# Designing a minibinder against Pneumocystis Mediator subunit 20

Our target was Mediator of RNA polymerase II transcription subunit 20, from Pneumocystis.

Target sequence: MPISGVFLCQDDTGMMLIESIQQRLQLFLAQVIGRWSMTYKLYTRYSKHLHMVSMSYYPGILFCKVNKTSIEVNGDFEQMIIKAKLWNMRQTIHLDGDMYEINDFIVRIASTNKGVIINIEYMSCDTIARGYITIQSFLIECLIPTFKNACIRSSYNEVALGDEKSNLTSGFQFIDVLK

Starting binder: MRARLLIFPNEKDAEEMKEKLEERLEELKEARGGSFEAKVEIKDGNVIVTVSTSDEEIMEEIFDVILDVIEEFDER

Computed backbone of the complex, before any changes:
């Protein structure tokens, strides 16, 4: 069962941190397995806030959050929002970067105007709690050992429910750290 | 035009949300002369809404109904 975490590092210049992470991944003999991208959008209508995320590695799926409720949408939802002109787009964040594989981890990194985004997937764990501990240890001890923990916003495991948990958790986790 | 929404409610709310969605979507269907299809299911404690119509305005109304119901349960 894959477990996912998303972390936003807000203290340093993004390029220095990304270069440091890349150097450490090279030291650990990680393999670049492709590119990834993600688009976050915030729409408002009256008092409603609609957060949306799409990721290149899950085309056709839109991860949405209304207040505290998570929704996975397949189909024409965003196109309808745009055509209706009833919802006002207030923010868009687009990011792209390299995707790495090392042992049982997949690591995605990219720079944004809010900081450096790191997504870590761990492919095999016995429990969600153990997976979370493993992801946090890998991040803190291996990828960013000198970064201040207090400057990290994180989201993990709170959306690791349902039949397709690994795919769903990263989408909602991006919303949690970027909103 | 079609869409499938997988909604993750609070664990205890799924059956009540399904009933409310069915009620509100049936009311909309009656008001619009049966111009769309909608199905609401429960799977593993989550709510699945499948909708289809050829009318963009009706699809927007369907989404408004769905989001309004979701908000009602979030405010509880």
């Amino acid at each position: 069962m894959p477990i996912s975490g998303v972390f936003l590092c807000q203290d340093d210049t993004g390029m220095m941190l990304i270069e440091s992470i890349q150097q450490r991944l090279q030291l650990f003999l990680a393999q670049v397995i492709g590119r990834w991208s993600m688009t976050y959008k915030l729409y408002t209508r009256y008092s409603k806030h609609l957060h949306m995320v799409s990721m290149s590695y899950y085309p056709g799926i839109l991860f949405c959050k209304v207040n505290k409720t998570s929704i996975e949408v397949n189909g024409d939802f965003e196109q309808m929002i745009i055509k209706a002109k009833l919802w006002n787009m207030r923010q868009t964040i687009h990011l792209d970067g390299d995707m790495y594989e090392i042992n049982d981890f997949i690591v995605r990194i990219a720079s944004t105007n809010k900081g450096v985004i790191i997504n870590i997937e761990y492919m095999s764990c016995d429990t969600i709690a153990r997976g979370y501990i493993t992801i946090q240890s890998f991040l803190i001890e291996c990828l960013i050992p000198t970064f201040k923990n207090a400057c990290i916003r994180s989201s993990y495991n709170e959306v690791a429910l349902g039949d397709e948990k690994s795919n769903l958790t990263s989408g909602f986790q991006f919303i949690d750290v970027l909103k | 035009m079609r869409a499938r929404l997988l909604i993750f409610p609070n664990e205890k709310d799924a059956e009540e949300m399904k009933e409310k969605l069915e009620e509100r979507l049936e009311e909309l269907k009656e008001a619009r002369g049966g111009s769309f299809e909608a199905k609401v299911e429960i799977k593993d404690g989550n709510v699945i809404v499948t909708v289809s119509t050829s009318d963009e305005e009706i699809m927007e109304e369907i989404f408004d109904v769905i989001l309004d119901v979701i908000e009602e349960f979030d405010e509880r």

Every structure and effect you'll meet here was computed from predicted interfaces rather than measured.

## Step 1: Ile7→Ser + Asp74→Ala

Computed against the starting design, this pair was strongly negative for binding. Ile7, on the binder's first strand, had rested against target Ile71, and Asp74, on its second helix, had hydrogen-bonded to target Thr69. Both contacts vanished, the binder shifted, and its backbone bonds to target Glu72, Asn74 and Asp76 broke. The starting design remained the current lead.

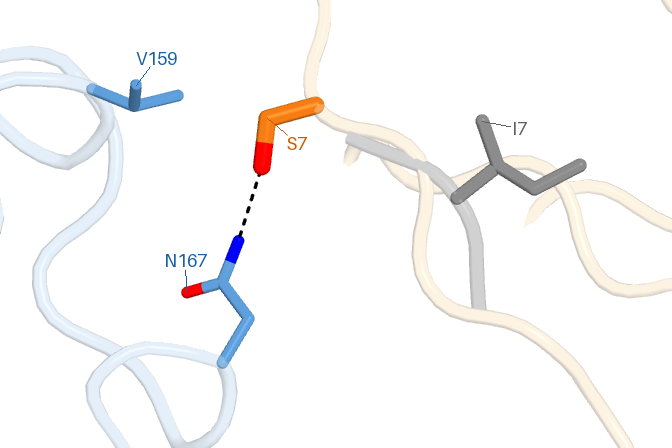
Ile7→Ser near target Val159 and Asn167, with the old binder laid onto the new pose, the old side chain gray, the new one orange and target residues blue. These views use one predicted model apiece and draw its polar contacts as dashes; only those that persist from model to model count as bonds in the text.

## Step 2: Phe8→Tyr

Judged against the current lead, this variant's predicted hold on the target was firmer. Like phenylalanine, tyrosine paired its backbone with target Ser70 and lay against Ser70 and Phe172. But it also reached target Ser166 and hydrogen-bonded to Glu72, so the added hydroxyl probably made the difference. We carried Tyr8 forward.

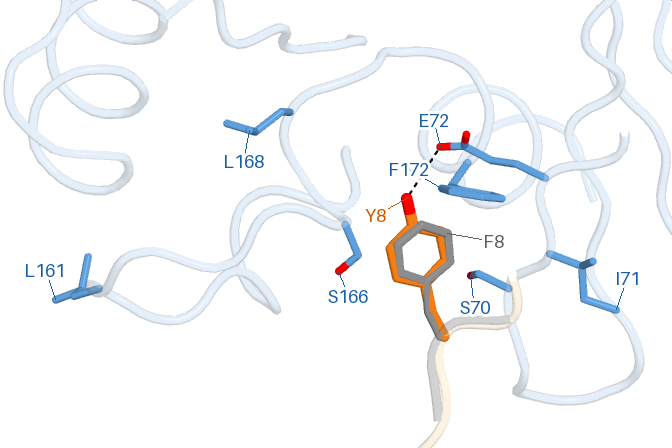
Phe8→Tyr among target Ser70, Glu72, Ser166 and Phe172.

## Step 3: Leu5→Lys

With this mutation, the modelled interaction was heavily disfavoured. Leucine had nestled against Ile71 and Val73 on the target's strand, a greasy surface that presumably could not accommodate a charge. The lysine variant could not be placed reliably at all, so we kept Leu5.

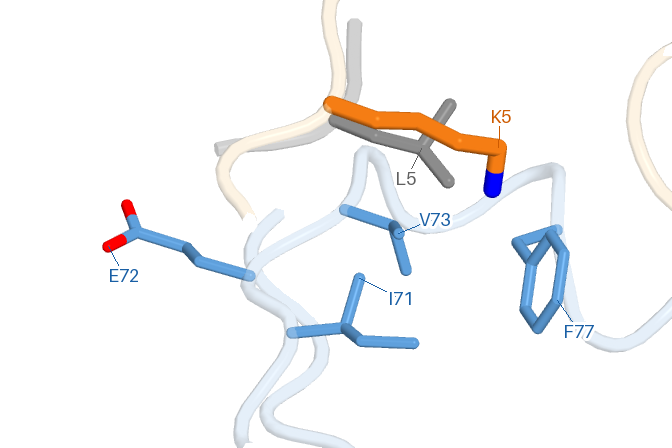
Leu5→Lys near target Ile71, Val73 and Phe77.

## Step 4: Met59→Leu + Glu60→Gln

Predicted affinity increased relative to the current lead. On the binder's second helix, leucine took over methionine's contact with target Met80. Glutamate had sat against target Met80 and Ala84, whereas glutamine met Leu86 and hydrogen-bonded to Trp87. Binder Phe63 also reached that tryptophan, and the backbone of binder Arg2 and Arg4 gained bonds to target Asn74.

A neutral amide may suit this largely nonpolar patch better than a charge, though neither mutation was tested alone. Both joined the current lead.

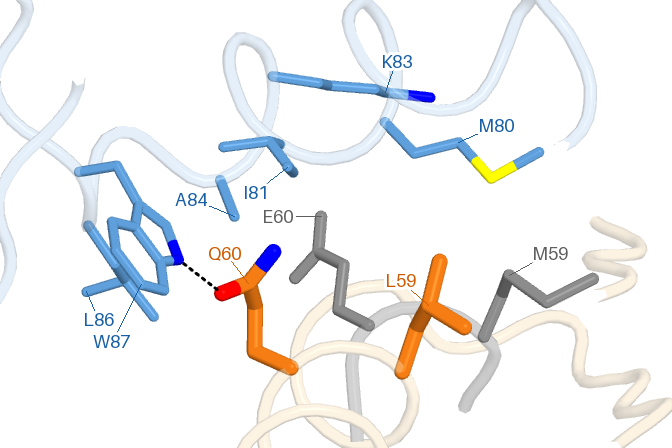
Met59→Leu + Glu60→Gln beside target Met80, Ala84, Leu86 and Trp87.

## Step 5: Asp74→Glu

Predicted binding held about level. The longer acid kept the hydrogen bond to target Thr69 and added bonds to Asn67 and the backbone of Lys68 and Thr69. Notice that the extra contacts bought no clear gain, perhaps because exposed polar groups bond just as readily with water. Asp74 stayed.

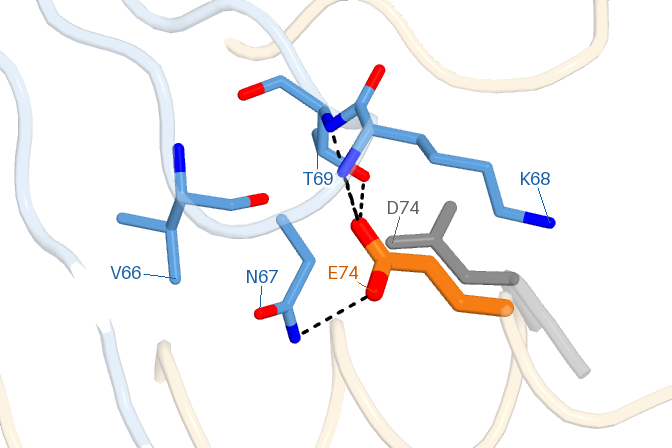
Asp74→Glu beside target Asn67, Lys68 and Thr69.

## Step 6: Leu5→Gln + Leu6→Tyr

Compared with the current lead, the computed effect on binding was sharply negative. Glutamine still touched target Val73 but let go of Ile71, and position 6 lost its backbone pairing with target Glu72. Binder Ile7 and Tyr8 lost contacts too. As with lysine, a polar residue at position 5 looked like a poor match, but Tyr6 may have contributed. We kept neither.

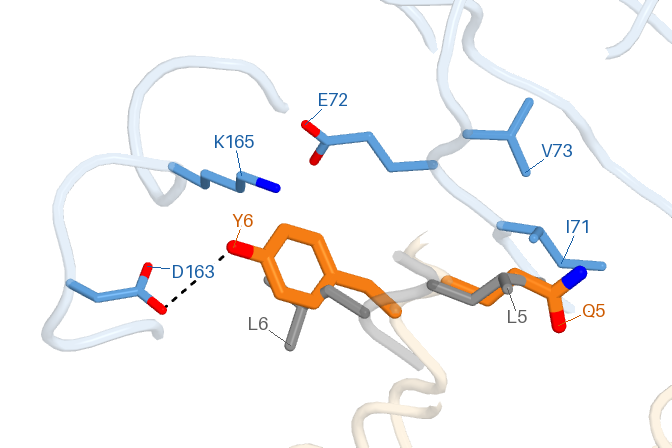
Leu5→Gln + Leu6→Tyr near target Ile71, Glu72 and Val73, with the old binder laid onto the new pose.

## Step 7: Tyr8→Ser

This variant's modelled grip was far looser than the current lead's. Serine preserved the backbone bond to target Ser70, but the ring's packing against Ser70, Glu72, Ser166 and Phe172 disappeared, along with the hydrogen bond to Glu72. So a hydroxyl seemed useful only with a ring to fill the space and carry it outward. Tyr8 stayed.

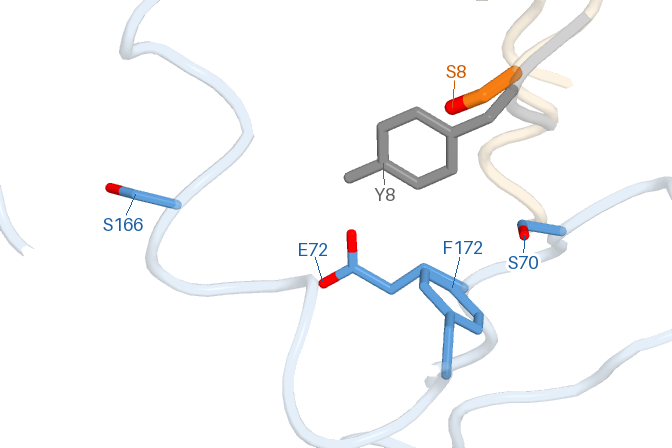
Tyr8→Ser with target Ser70, Glu72, Ser166 and Phe172.

## Step 8: Glu56→Ala + Leu59→Met

Here the predicted interaction was essentially unaffected. Alanine gave up the salt bridge to target Lys83, and methionine leaned on target Phe77 where leucine had met Met80. Either that bridge mattered little or the rearranged packing made up for it. The current lead stood.

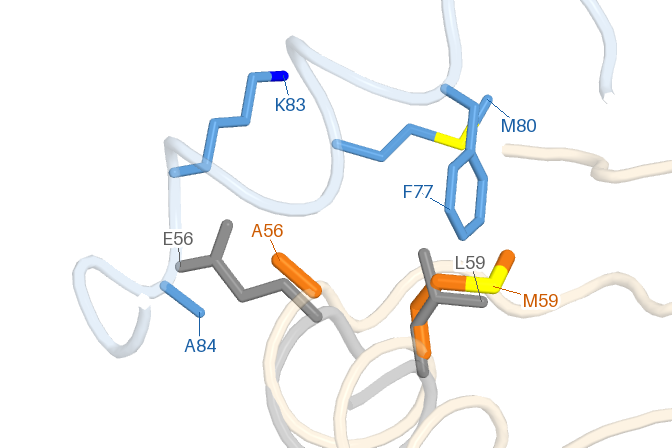
Glu56→Ala + Leu59→Met beside target Phe77, Met80 and Lys83.

## Step 9: Leu67→Met + Ile70→Ala

Computed affinity fell steeply against the current lead. Methionine kept leucine's partners on the target, Lys48, Val66 and Trp87, while alanine retained Thr69 but no longer reached Ile71. Lost hydrophobic bulk at position 70 was a plausible cause, although we could not separate the mutations. Both were dropped.

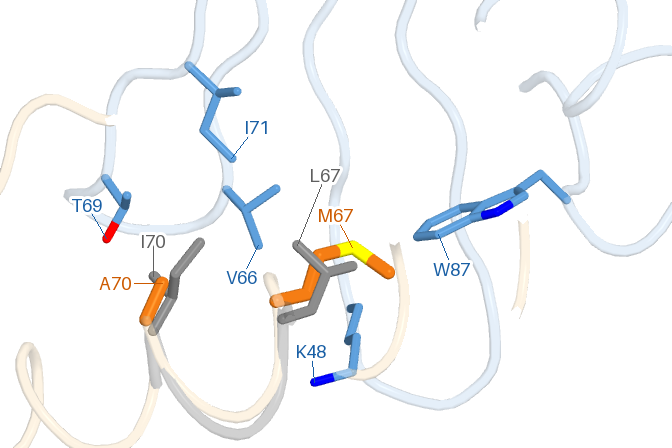
Leu67→Met + Ile70→Ala among target Lys48, Val66, Thr69, Ile71 and Trp87.

## Step 10: Glu56→Lys + Asp64→His

Predicted binding worsened. The binder lost its salt bridges from Glu56 to target Lys83 and from Asp64 to target Arg45. Histidine found target Leu86 and Trp87, but binder Gln60 lost its contact with Leu86. Since removing Glu56 had been tolerated in step 8, the likelier causes were the change at 64 or a positive charge placed near Lys83. We kept both acids.

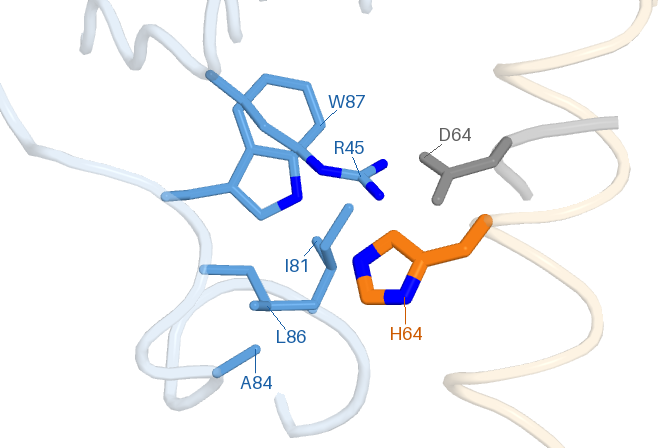
Asp64→His near target Arg45, Leu86 and Trp87.

## Step 11: Ile7→Leu

Set against the current lead, this swap was computed to be strongly negative for binding. Leucine still touched target Ile71, and only binder Arg2's bond to target Asn74 went missing, which hardly explains so large a drop. Isoleucine branches close to the backbone and favours strands, so its shape may have mattered. Ile7 stayed.

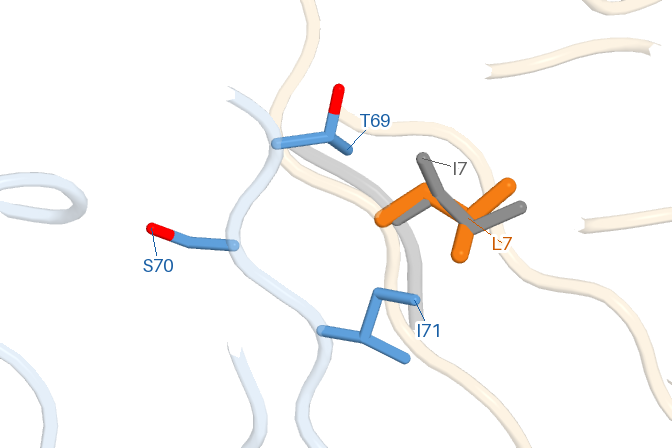
Ile7→Leu beside target Thr69, Ser70 and Ile71.

## Step 12: Leu67→Lys

The predicted hold on the target was looser than the current lead's. Lysine touched the same target residues as leucine, so chemistry was the likely problem: it brought a positive charge next to Lys48 and the nonpolar Val66 and Trp87. We kept leucine.

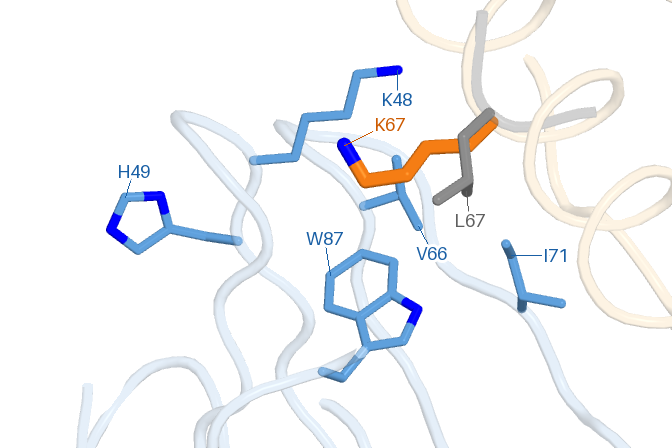
Leu67→Lys among target Lys48, Val66 and Trp87.

## Step 13: Leu6→Gly

Interaction with the target was predicted to be disfavoured. Glycine maintained the backbone bond to target Glu72 but had no side chain to lay against it, and the bonds to target Asn74 gained in step 4 disappeared. Its flexibility may also have loosened the strand. Leu6 remained.

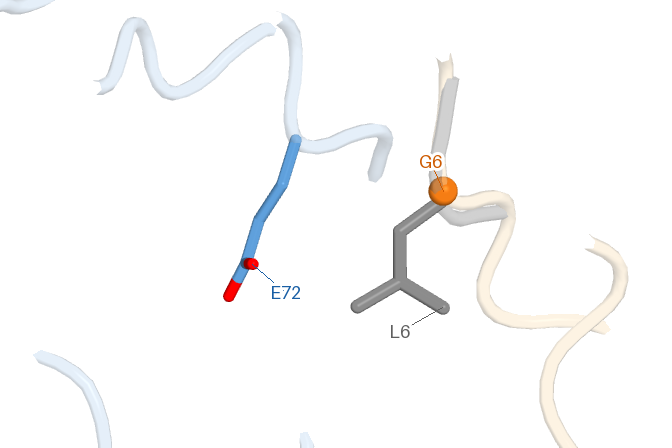
Leu6→Gly opposite target Glu72.

## Step 14: Leu6→Lys

Relative to the current lead, modelled affinity was maintained. Lysine kept both the backbone bond and the packing with target Glu72, though no salt bridge appeared. Taken with glycine, this suggested that position 6 needed a side chain of some length, but could tolerate a charge. The current lead was unchanged.

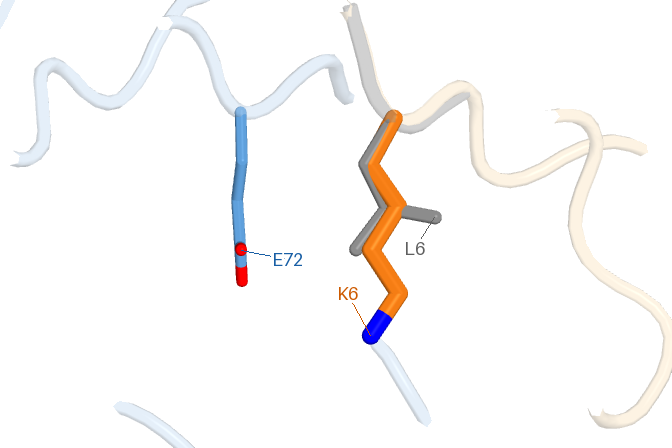
Leu6→Lys opposite target Glu72.

## Step 15: Asp74→Ala

Computed binding worsened. Alanine lost the hydrogen bond to target Thr69 and only grazed Asn67. Aspartate and glutamate had both made that bond and fared alike, which suggested it was worth having. This drop was milder than in step 1, hinting that Ile7→Ser had added to that loss, though the background differed. We kept Asp74.

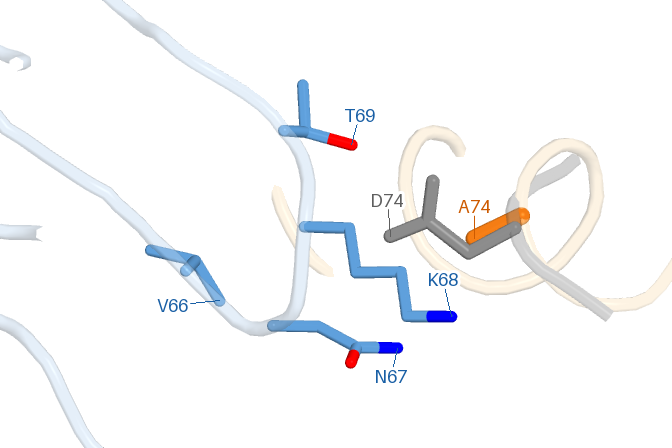
Asp74→Ala beside target Asn67, Lys68 and Thr69.

## Step 16: Glu71→Ser

Against the current lead, the predicted effect on binding was negative. Serine on the binder's helix still touched target Lys48 but could not form glutamate's salt bridge, and binder Phe63 lost contact with target Leu50. The charge pairing probably helped seat the helix, and Glu71 stayed.

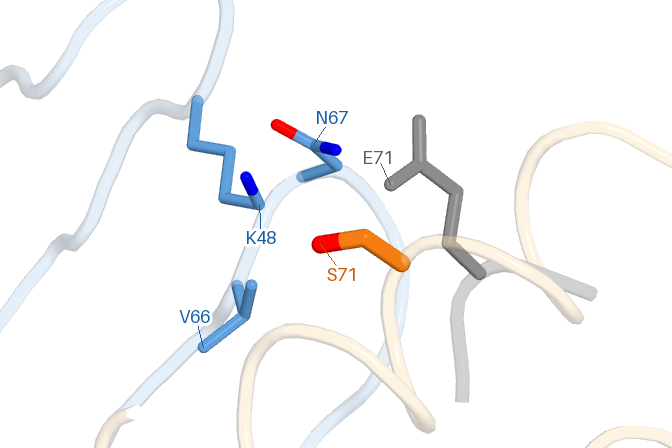
Glu71→Ser near target Lys48, Val66 and Asn67.

## What this target wants from a binder

The best design carried Phe8→Tyr + Met59→Leu + Glu60→Gln. Its predicted binding was far better than the starting design's, with a confidently modelled interface.

Final binder: MRARLLIYPNEKDAEEMKEKLEERLEELKEARGGSFEAKVEIKDGNVIVTVSTSDEEILQEIFDVILDVIEEFDER

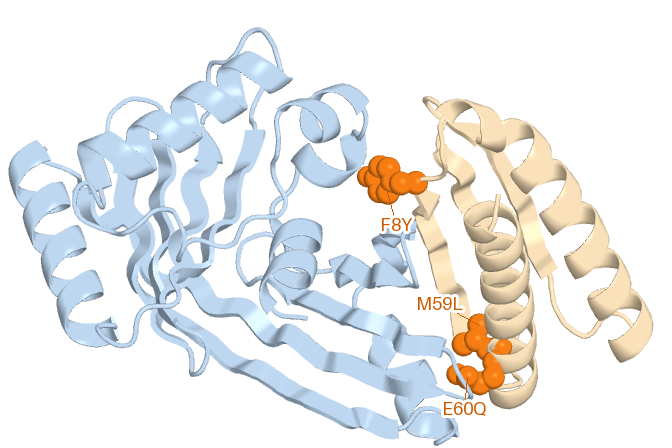
The final complex, with the target pale blue, the binder pale orange and side chains that differ from the start as orange spheres.

So what should you take away? The predictions favour a binder strand that pairs its backbone with target Ser70, Glu72 and Asn74. On that strand, they favour leucine at 5 and specifically isoleucine at 7 against target Ile71, leucine or lysine at 6, and tyrosine at 8 to reach target Glu72 and Phe172.

On the binder's helix, they favour Leu59 with Gln60, by target Met80 and Trp87, and hydrophobic packing from Leu67, probably Ile70, and Phe63, which was never varied. They also favour acids at 71, facing target Lys48, and at 74, bonding to Thr69. Binder Asp64 and Asp68 paired with target Arg45 and Lys48, though neither was tested alone, while Glu56 looked more dispensable.

Finally, the predictions argue against polar residues at binder position 5, glycine at 6, a small side chain at 8, a positive charge at 67, and trading the acids at 71 and 74 for short neutral residues.